# Mutating a minibinder against a Cytophagales DUF3471 protein

The target is a DUF3471 domain-containing protein from Cytophagales. Its site consists of strands and neighbouring loops, mixing aromatic and aliphatic side chains with polar and charged ones.

Target sequence: MANSALHTTLFTAAGWLTAALLPAAAQGLPPALLPSFYATYQYTGYVVYEDSSAAPPTAVRGVGGTLTLRPDGTYEKHLSIVAPSGPHYFNQTGRFALAGDSIRFAFTDLKGSDVQRGTFRFDPATKRLTVSIIGYPSGNKGVYELVAAEPNATPAPKASRSKPTKKARR

Starting 64-residue binder: GVRIPKFLDLGNYRVLRIELNPDRDPSGEGEAPPGYQLVYLHVRYRDPEDEPEEIDILVEVPEQ

Computed backbone of the complex, before any changes:
């Protein structure tokens, strides 16, 4: 008769539950259950789409920096765009939440709290992450492409260390 | 051609308008590498009372 208190806690966490099963190509565990999803990613591209236009999307050059997603639900965004006048930085820290293929970033800065919303896709085979952020006006979006920087890329076991060292001296 | 969103949130900034580089570089020596175009984004940090800023970026120009 006293088992009801335990159930209530589970329902309040429904918003954190991810269900990435809809993209059947990634048959398997939802990304939130994959350890490789929680990593530091490198930004490799940024492309802007307009919903109402047949024109091709617009790619931005010089996109770099990192996005770190942690298992405790925190994140750090250190986006950079290198332009002729120098680098521009767009940094956020806060918390993220997953729901299906949706992702929500909540952060606080000197101007108060704000949220960015979008969708994501993670490919565990390639460790690529795509994050699509809803833009303005409605129907526009910005799509970031990222790839996990191996969290423990071990330079010591890199094959380049085994390059032929000429061994002897001359 | 170059397509640039009318309004895009760059994280902490909102894009207010976009200006192509040609009007600002009458020498014709734009700093864009081949295949790219320099644009100026006029942005505001998300408070309407913040002073607008200008950010340059390079965008890809489709072949043509």
């Amino acid at each position: 008769m006293a088992n009801s208190a335990l159930h209530t806690t589970l329902f309040t966490a429904a918003g954190w539950l991810t269900a990435a099963l809809l993209p059947a190509a990634a048959q398997g565990l939802p990304p939130a259950l994959l350890p490789s999803f929680y990593a530091t990613y490198q930004y490799t591209g940024y492309v802007v789409y307009e919903d109402s236009s047949a024109a091709p999307p617009t790619a931005v050059r010089g996109v770099g920096g990192t996005l770190t997603l942690r298992p405790d639900g925190t994140y750090e965004k250190h986006l950079s765009i290198v332009a002729p006048s120098g680098p521009h930085y767009f940094n956020q820290t806060g918390r993220f939440a997953l729901a299906g293929d949706s992702i929500r970033f909540a952060f606080t800065d000197l101007k108060g709290s704000d949220v960015q919303r979008g969708t994501f896709r993670f490919d565990p085979a390639t460790k690529r992450l795509t994050v699509s952020i809803i833009g303005y006006p409605s129907g526009n979006k910005g799509v970031y492409e990222l790839v996990a920087a191996e969290p423990n890329a071990t330079p010591a076991p890199k094959a380049s260390r085994s390059k032929p060292t000429k061994k002897a001296r001359r | 051609g170059v397509r640039i969103p009318k309004f895009l949130d760059l994280g902490n900034y909102r894009v207010l308008r976009i200006e192509l580089n040609p009007d600002r570089d009458p020498s014709g020596e734009g700093e864009a590498p081949p295949g790219y175009q320099l644009v100026y984004l006029h942005v505001r940090y998300r408070d309407p009372e913040d002073e607008p800023e200008e950010i340059d970026i390079l965008v890809e120009v489709p072949e043509q």

All structures and outcomes here are computed rather than measured, so real binding may differ. Each step mutates the parent sequence, meaning the best binder so far. Residues belong to the binder unless marked as the target's.

## Step 1: L10M, I57L

Loop residue L10 rests on target F90, and I57, in strand 3, on target V60. The mutations are predicted to preserve affinity, so the parent stays. M10 adds target Y46 and K77, while L57 moves to target I81. Both positions seem to tolerate similar hydrophobic side chains.

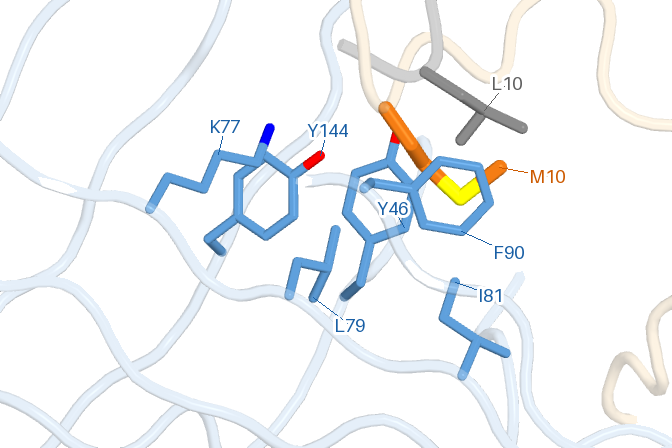
L10M near target Y46, K77 and F90, with the old side chain gray, the new one orange and target residues blue. The close-ups each come from a single predicted structure, whose polar contacts are dashed; the text counts only contacts that most of the models share.

## Step 2: F7S, Y36F

Loop residue F7 pairs backbones with target Y136, and Y36, in strand 2, hydrogen-bonds to target R61. The modelled interface binds about as well, and the parent stays. S7 hydrogen-bonds to target Y136's backbone and F36 still touches target R61, suggesting that neither the F7 ring nor the Y36 hydroxyl is essential.

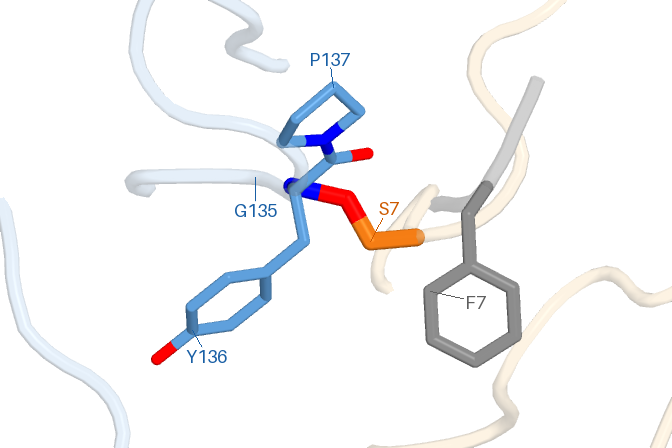
F7S beside target G135, Y136 and P137.

## Step 3: R3N, Y13L, D50E, D56E

R3 and D50 form salt bridges with target E50 and K111, respectively. Y13 touches target F90, and D56 hydrogen-bonds to target S85 and H88. The variant is the weaker predicted binder and is dropped. Its placement is uncertain, so disrupted polar pairing is only a possible cause.

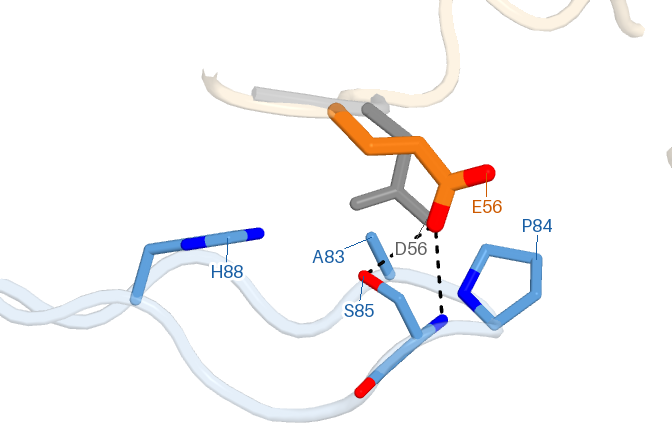
D56E near target S85 and H88.

## Step 4: V2P, D9Y

In the N-terminal loop, V2 has no lasting contact and D9 grazes target Q116. The pair is predicted to improve binding and is carried forward. P2 stays free, while Y9 lies against target Q116 and I133, and N12 gains a hydrogen bond to target Q92. Burying the ring may help, though neither mutation is tested alone.

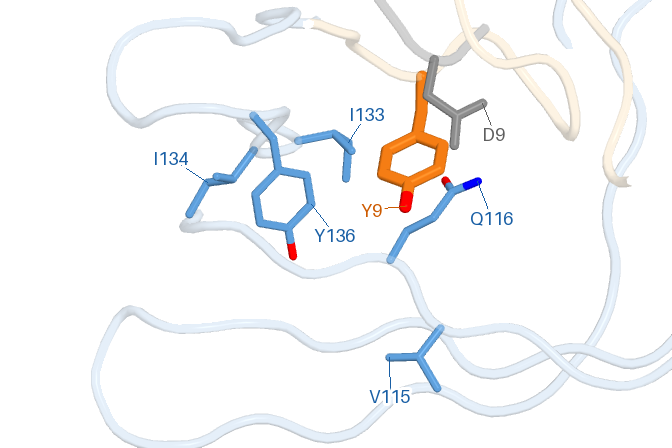
D9Y beside target Q116 and I133.

## Step 5: I4V, R46M, I57D, E60K

I4 has no stable partner, R46 forms salt bridges with target D109 and D114, I57 touches target V60, and E60 pairs backbones with target A59. Predicted binding drops sharply, and the parent stays. No reliable pose emerges. Removing salt bridges and charging a hydrophobic contact are both plausible costs.

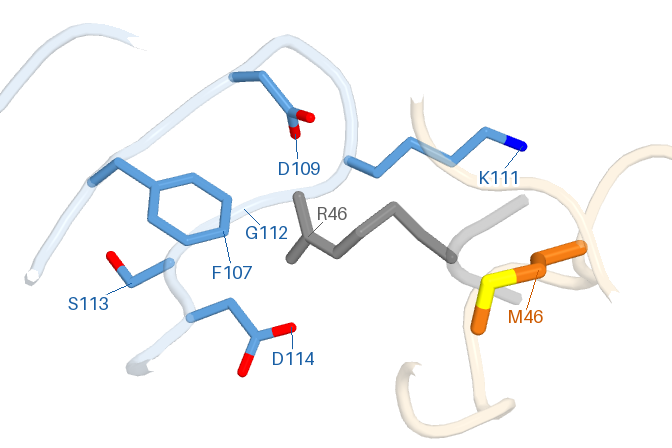
R46M laid onto the parent's pose, near target D109 and D114.

## Step 6: I18N, I55Q

I18, in strand 1, brushes target V48 and E50, while I55, in strand 3, sits against target H88 and F90. With both mutations, the binder is expected to attach far less firmly, and neither is kept. It cannot be placed reliably, but a polar amide may suit those rings poorly.

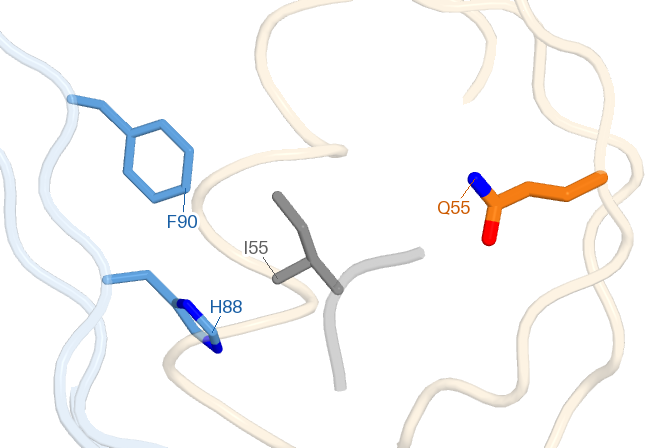
I55Q overlaid on the parent's pose, beside target H88 and F90.

## Step 7: P33F, E60L

Loop residue P33 touches target R61, and E60 lies along target A59. The pair is predicted to reduce affinity greatly and is discarded. Without a dependable pose, the cause is unclear, although added bulk or lost negative charge near target R61 could matter.

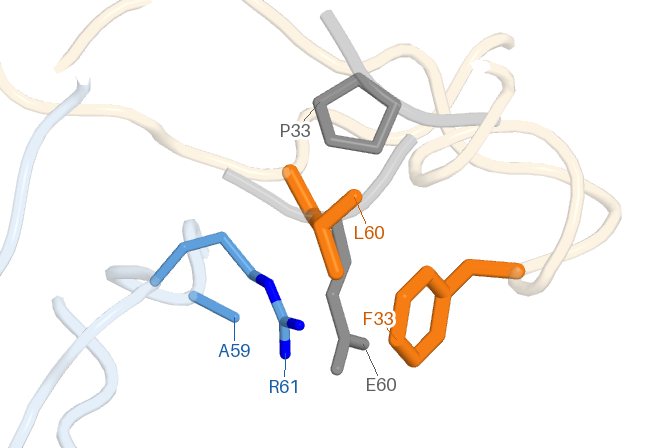
E60L and P33F near target A59 and R61.

## Step 8: F7M, N12S

F7 contacts target Y136, while loop residue N12 hydrogen-bonds to target Q92 and D109 and touches target F107. The computed interface binds much the same, leaving the parent in place. M7 keeps the backbone bond and S12 still reaches target Q92 and F107, which may be enough.

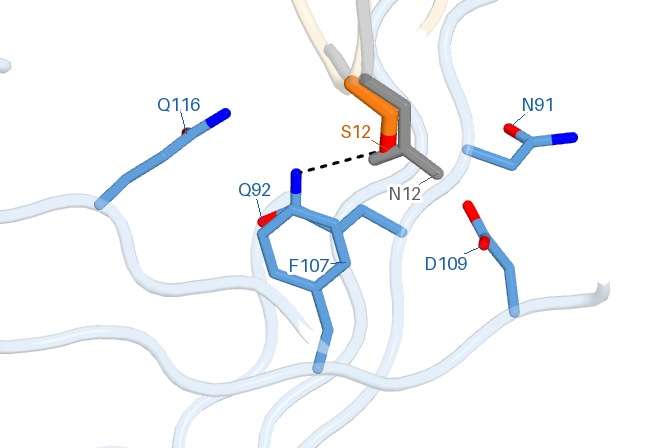
N12S near target Q92, F107 and D109.

## Step 9: R3A, I4L

Neither loop residue holds a consistent contact in the parent sequence. The variant is predicted to be much the stronger binder and becomes the parent. A3 and L4 only skim the target, but the binder shifts: P5 meets target T58, and K6 and Y9 gain backbone hydrogen bonds to target E50 and Y144. The benefit seems indirect, perhaps from reseating the loop.

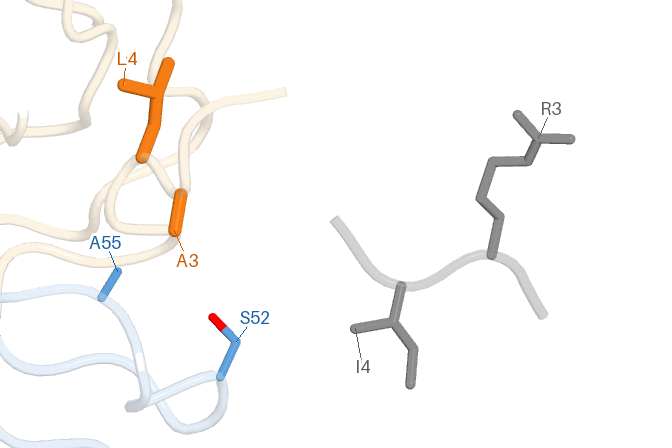
R3A and I4L near target S52 and A55, with the old binder laid onto the new pose.

## Step 10: Y9D, P34E

Y9 covers target I133, G135, K141 and G142, while loop residue P34 has no regular partner. These mutations are expected to impair binding severely and are dropped. D9 hydrogen-bonds to target Y46, Q116 and Y144, but the pose shifts, and N12 and Y13 lose hydrogen bonds to target Q92 and N91. Those losses may outweigh the gains.

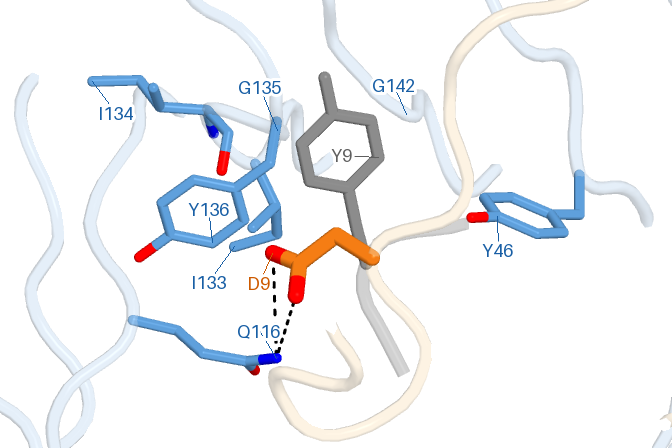
Y9D among target Y46, Q116 and I133.

## Step 11: L10I, N12D

L10 touches target F90, and N12 contacts target Q92 and F107. Modelled binding falls steeply, so the parent stays. I10 adds target I81, but D12 loses target F107, and in the shifted pose Y9 loses contacts with target I133 and Y144. Branching near the backbone or the new charge may unsettle the loop.

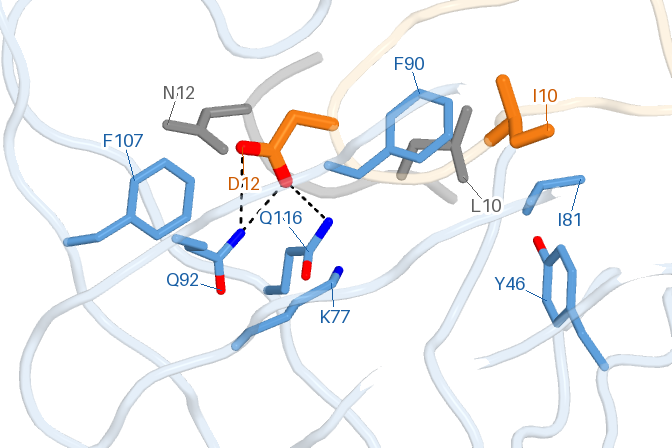
L10I and N12D near target I81, F90, Q92 and F107.

## Step 12: Y45A, I57A

Y45, in strand 2, leans on target F90, and I57 on target I81. Carrying both alanines, the binder is expected to hold far less firmly and is set aside. A45 loses contact, A57 hardly reaches the target, and the pose moves. Methyl groups are probably too small to cover this hydrophobic patch.

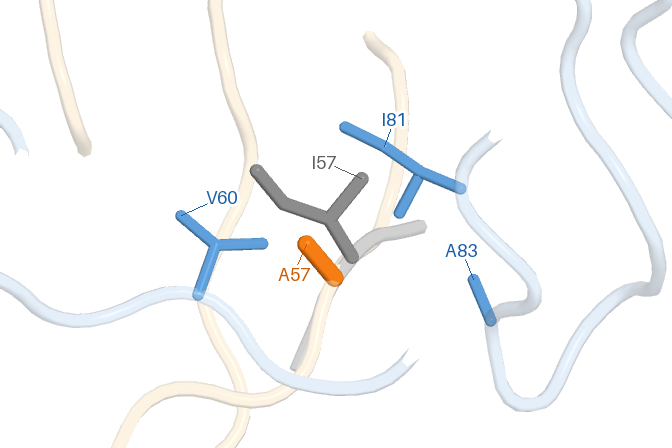
I57A facing target V60, I81 and A83.

## Step 13: A3N, L10I, I55F, V59T

A3 grazes target A55 and L10 touches target F90. In strand 3, I55 meets target I81, A83 and H88, and V59 meets target T58 and V60. The set is predicted to reduce affinity greatly and is rejected. F55 contacts target H88 and F90 but leaves the aliphatic pair. Y9 loses the same contacts as in step 11, casting suspicion on the shared L10I without isolating it.

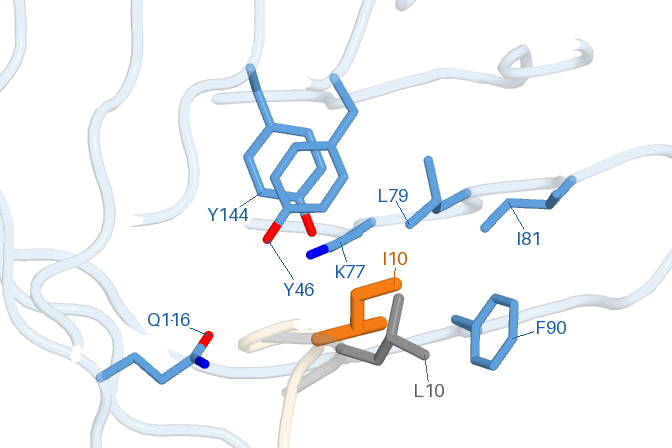
L10I near target Y46, L79 and F90.

## Step 14: L4V, K6Q, Y13D, L38E

L4 and K6 lie by target E50, Y13 against target F90 and N91, and L38 against target R61. The modelled interface binds worse, and the parent stays. Q6 keeps its backbone bond and E38 gains a salt bridge to target R61, but D13 merely brushes target K111. Losing the aromatic packing may be the main cost.

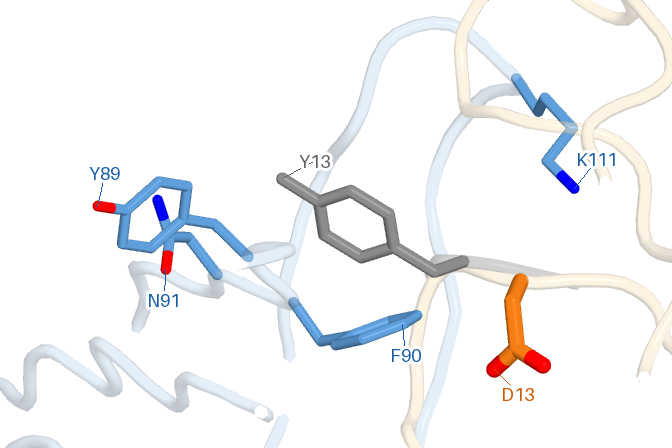
Y13D near target F90, N91 and K111.

## Step 15: Y9D, P34E, P52E, E53K

Y9 lies over target I133 and its neighbours, while P34 and strand 3 residues P52 and E53 have no lasting contacts. The variant is the stronger predicted binder and becomes the parent. D9 forms a salt bridge with target K77 and hydrogen bonds with target Y46, Q116 and Y144, while F7 settles against target G135, N140 and K141.

Only P52E and E53K separate this from step 10, so together they account for the reversal. Neither engages the target, and their own contacts do not explain it. They may alter the strand's shape or the binder's seating.

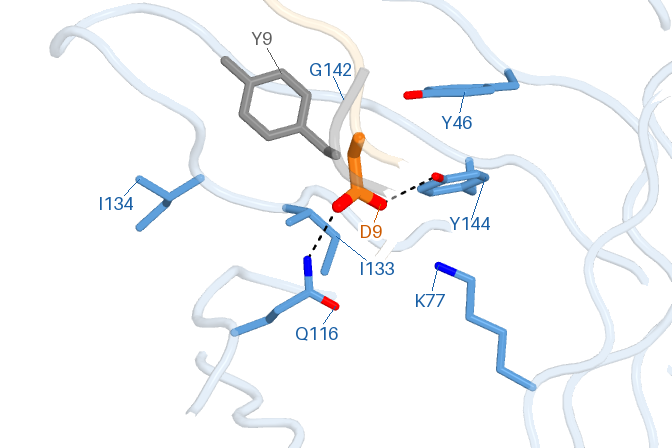
Y9D among target Y46, K77, Q116 and Y144.

## Step 16: L4K, P62A

L4 skims target E50, and P62, late in strand 3, touches target P56. The pair is predicted to make little difference to binding and is not kept. A62 retains the contact and K4 forms no salt bridge, consistent with tolerant positions at the rim.

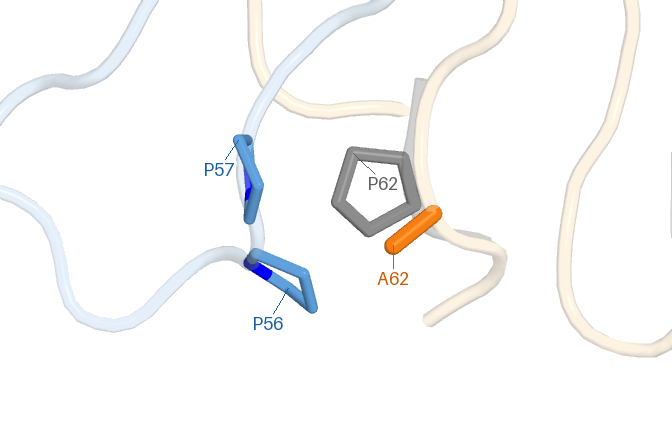
P62A beside target P56 and P57.

## Step 17: L10A, G30D, Y45H, I55A

L10, Y45 and I55 converge on target F90, while loop residue G30 has no settled partner. Computed binding goes down sharply, and the parent stays. The pose is unreliable, but shrinking all three side chains plausibly dismantles the hydrophobic cluster.

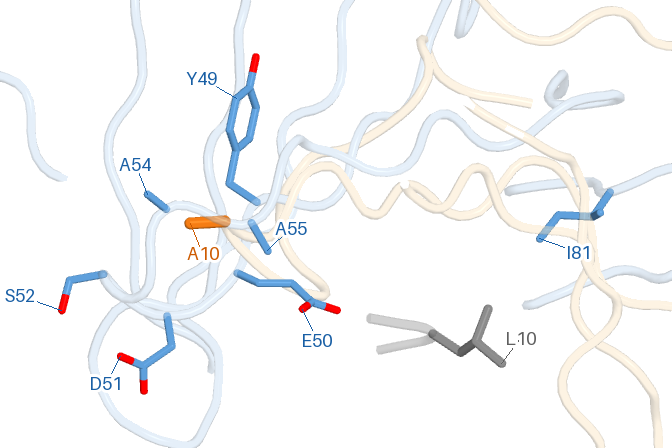
L10A laid onto the parent's pose, with target Y49, E50 and I81.

## Step 18: D9T, R14W, E31Y, P48M

D9 bonds to target K77, Q116, Y46 and Y144, and R14 has no stable contact. E31 makes a backbone hydrogen bond to target R61, and P48 brushes the loop around target L110. This binder is expected to attach far less firmly and is dropped. W14 reaches target K111 and Y31 keeps its bond, but T9 loses target K77, Q116 and I133. Threonine offers neither aspartate's charge nor tyrosine's surface, which may contribute.

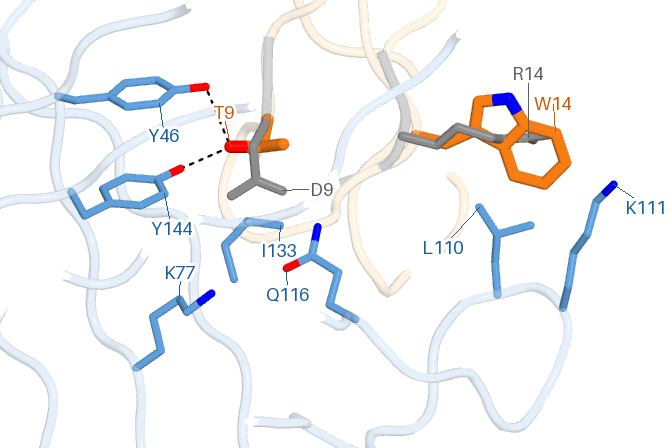
D9T and R14W with target K77, K111, Q116 and Y144.

## The resulting design

The best design comes from step 15 and is predicted to bind far better than the start, with a confidently modelled interface. It carries V2P, R3A, I4L, P34E, P52E and E53K, with position 9 back to aspartate.

Final sequence: GPALPKFLDLGNYRVLRIELNPDRDPSGEGEAPEGYQLVYLHVRYRDPEDEEKEIDILVEVPEQ

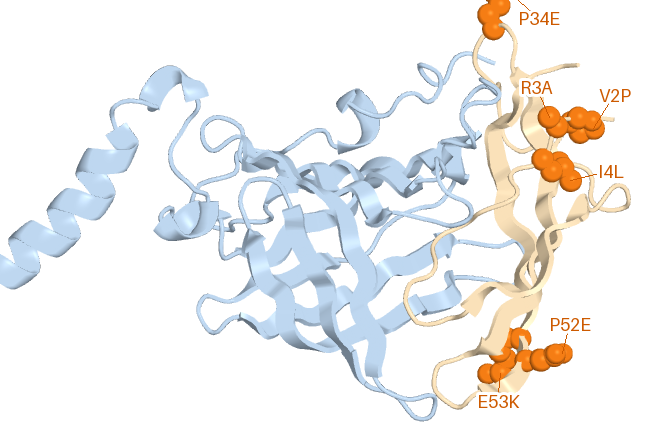
The final complex, with the target pale blue, the binder pale orange and side chains that differ from the start as orange spheres.

## What this target wants

The predictions favor substantial hydrophobic side chains over target F90 and I81, supplied by L10, Y13, Y45, I55 and I57. Methionine at 10 with leucine at 57 is tolerated. Alongside them, L58 and E60 pair backbones with target R61 and A59, and E60 adds a salt bridge to target R61.

In the N-terminal loop, the models favor A3 with L4, and a neutral hydrogen-bonding residue at 12, asparagine or serine, facing target Q92. Position 9 depends on context: tyrosine covers target I133, while aspartate reaches target K77 in the design carrying E52 and K53.

The predictions argue against alanine or strongly polar replacements in the hydrophobic cluster, isoleucine at 10, and replacing E60. Each warning comes from combined mutations, so the individual costs remain uncertain.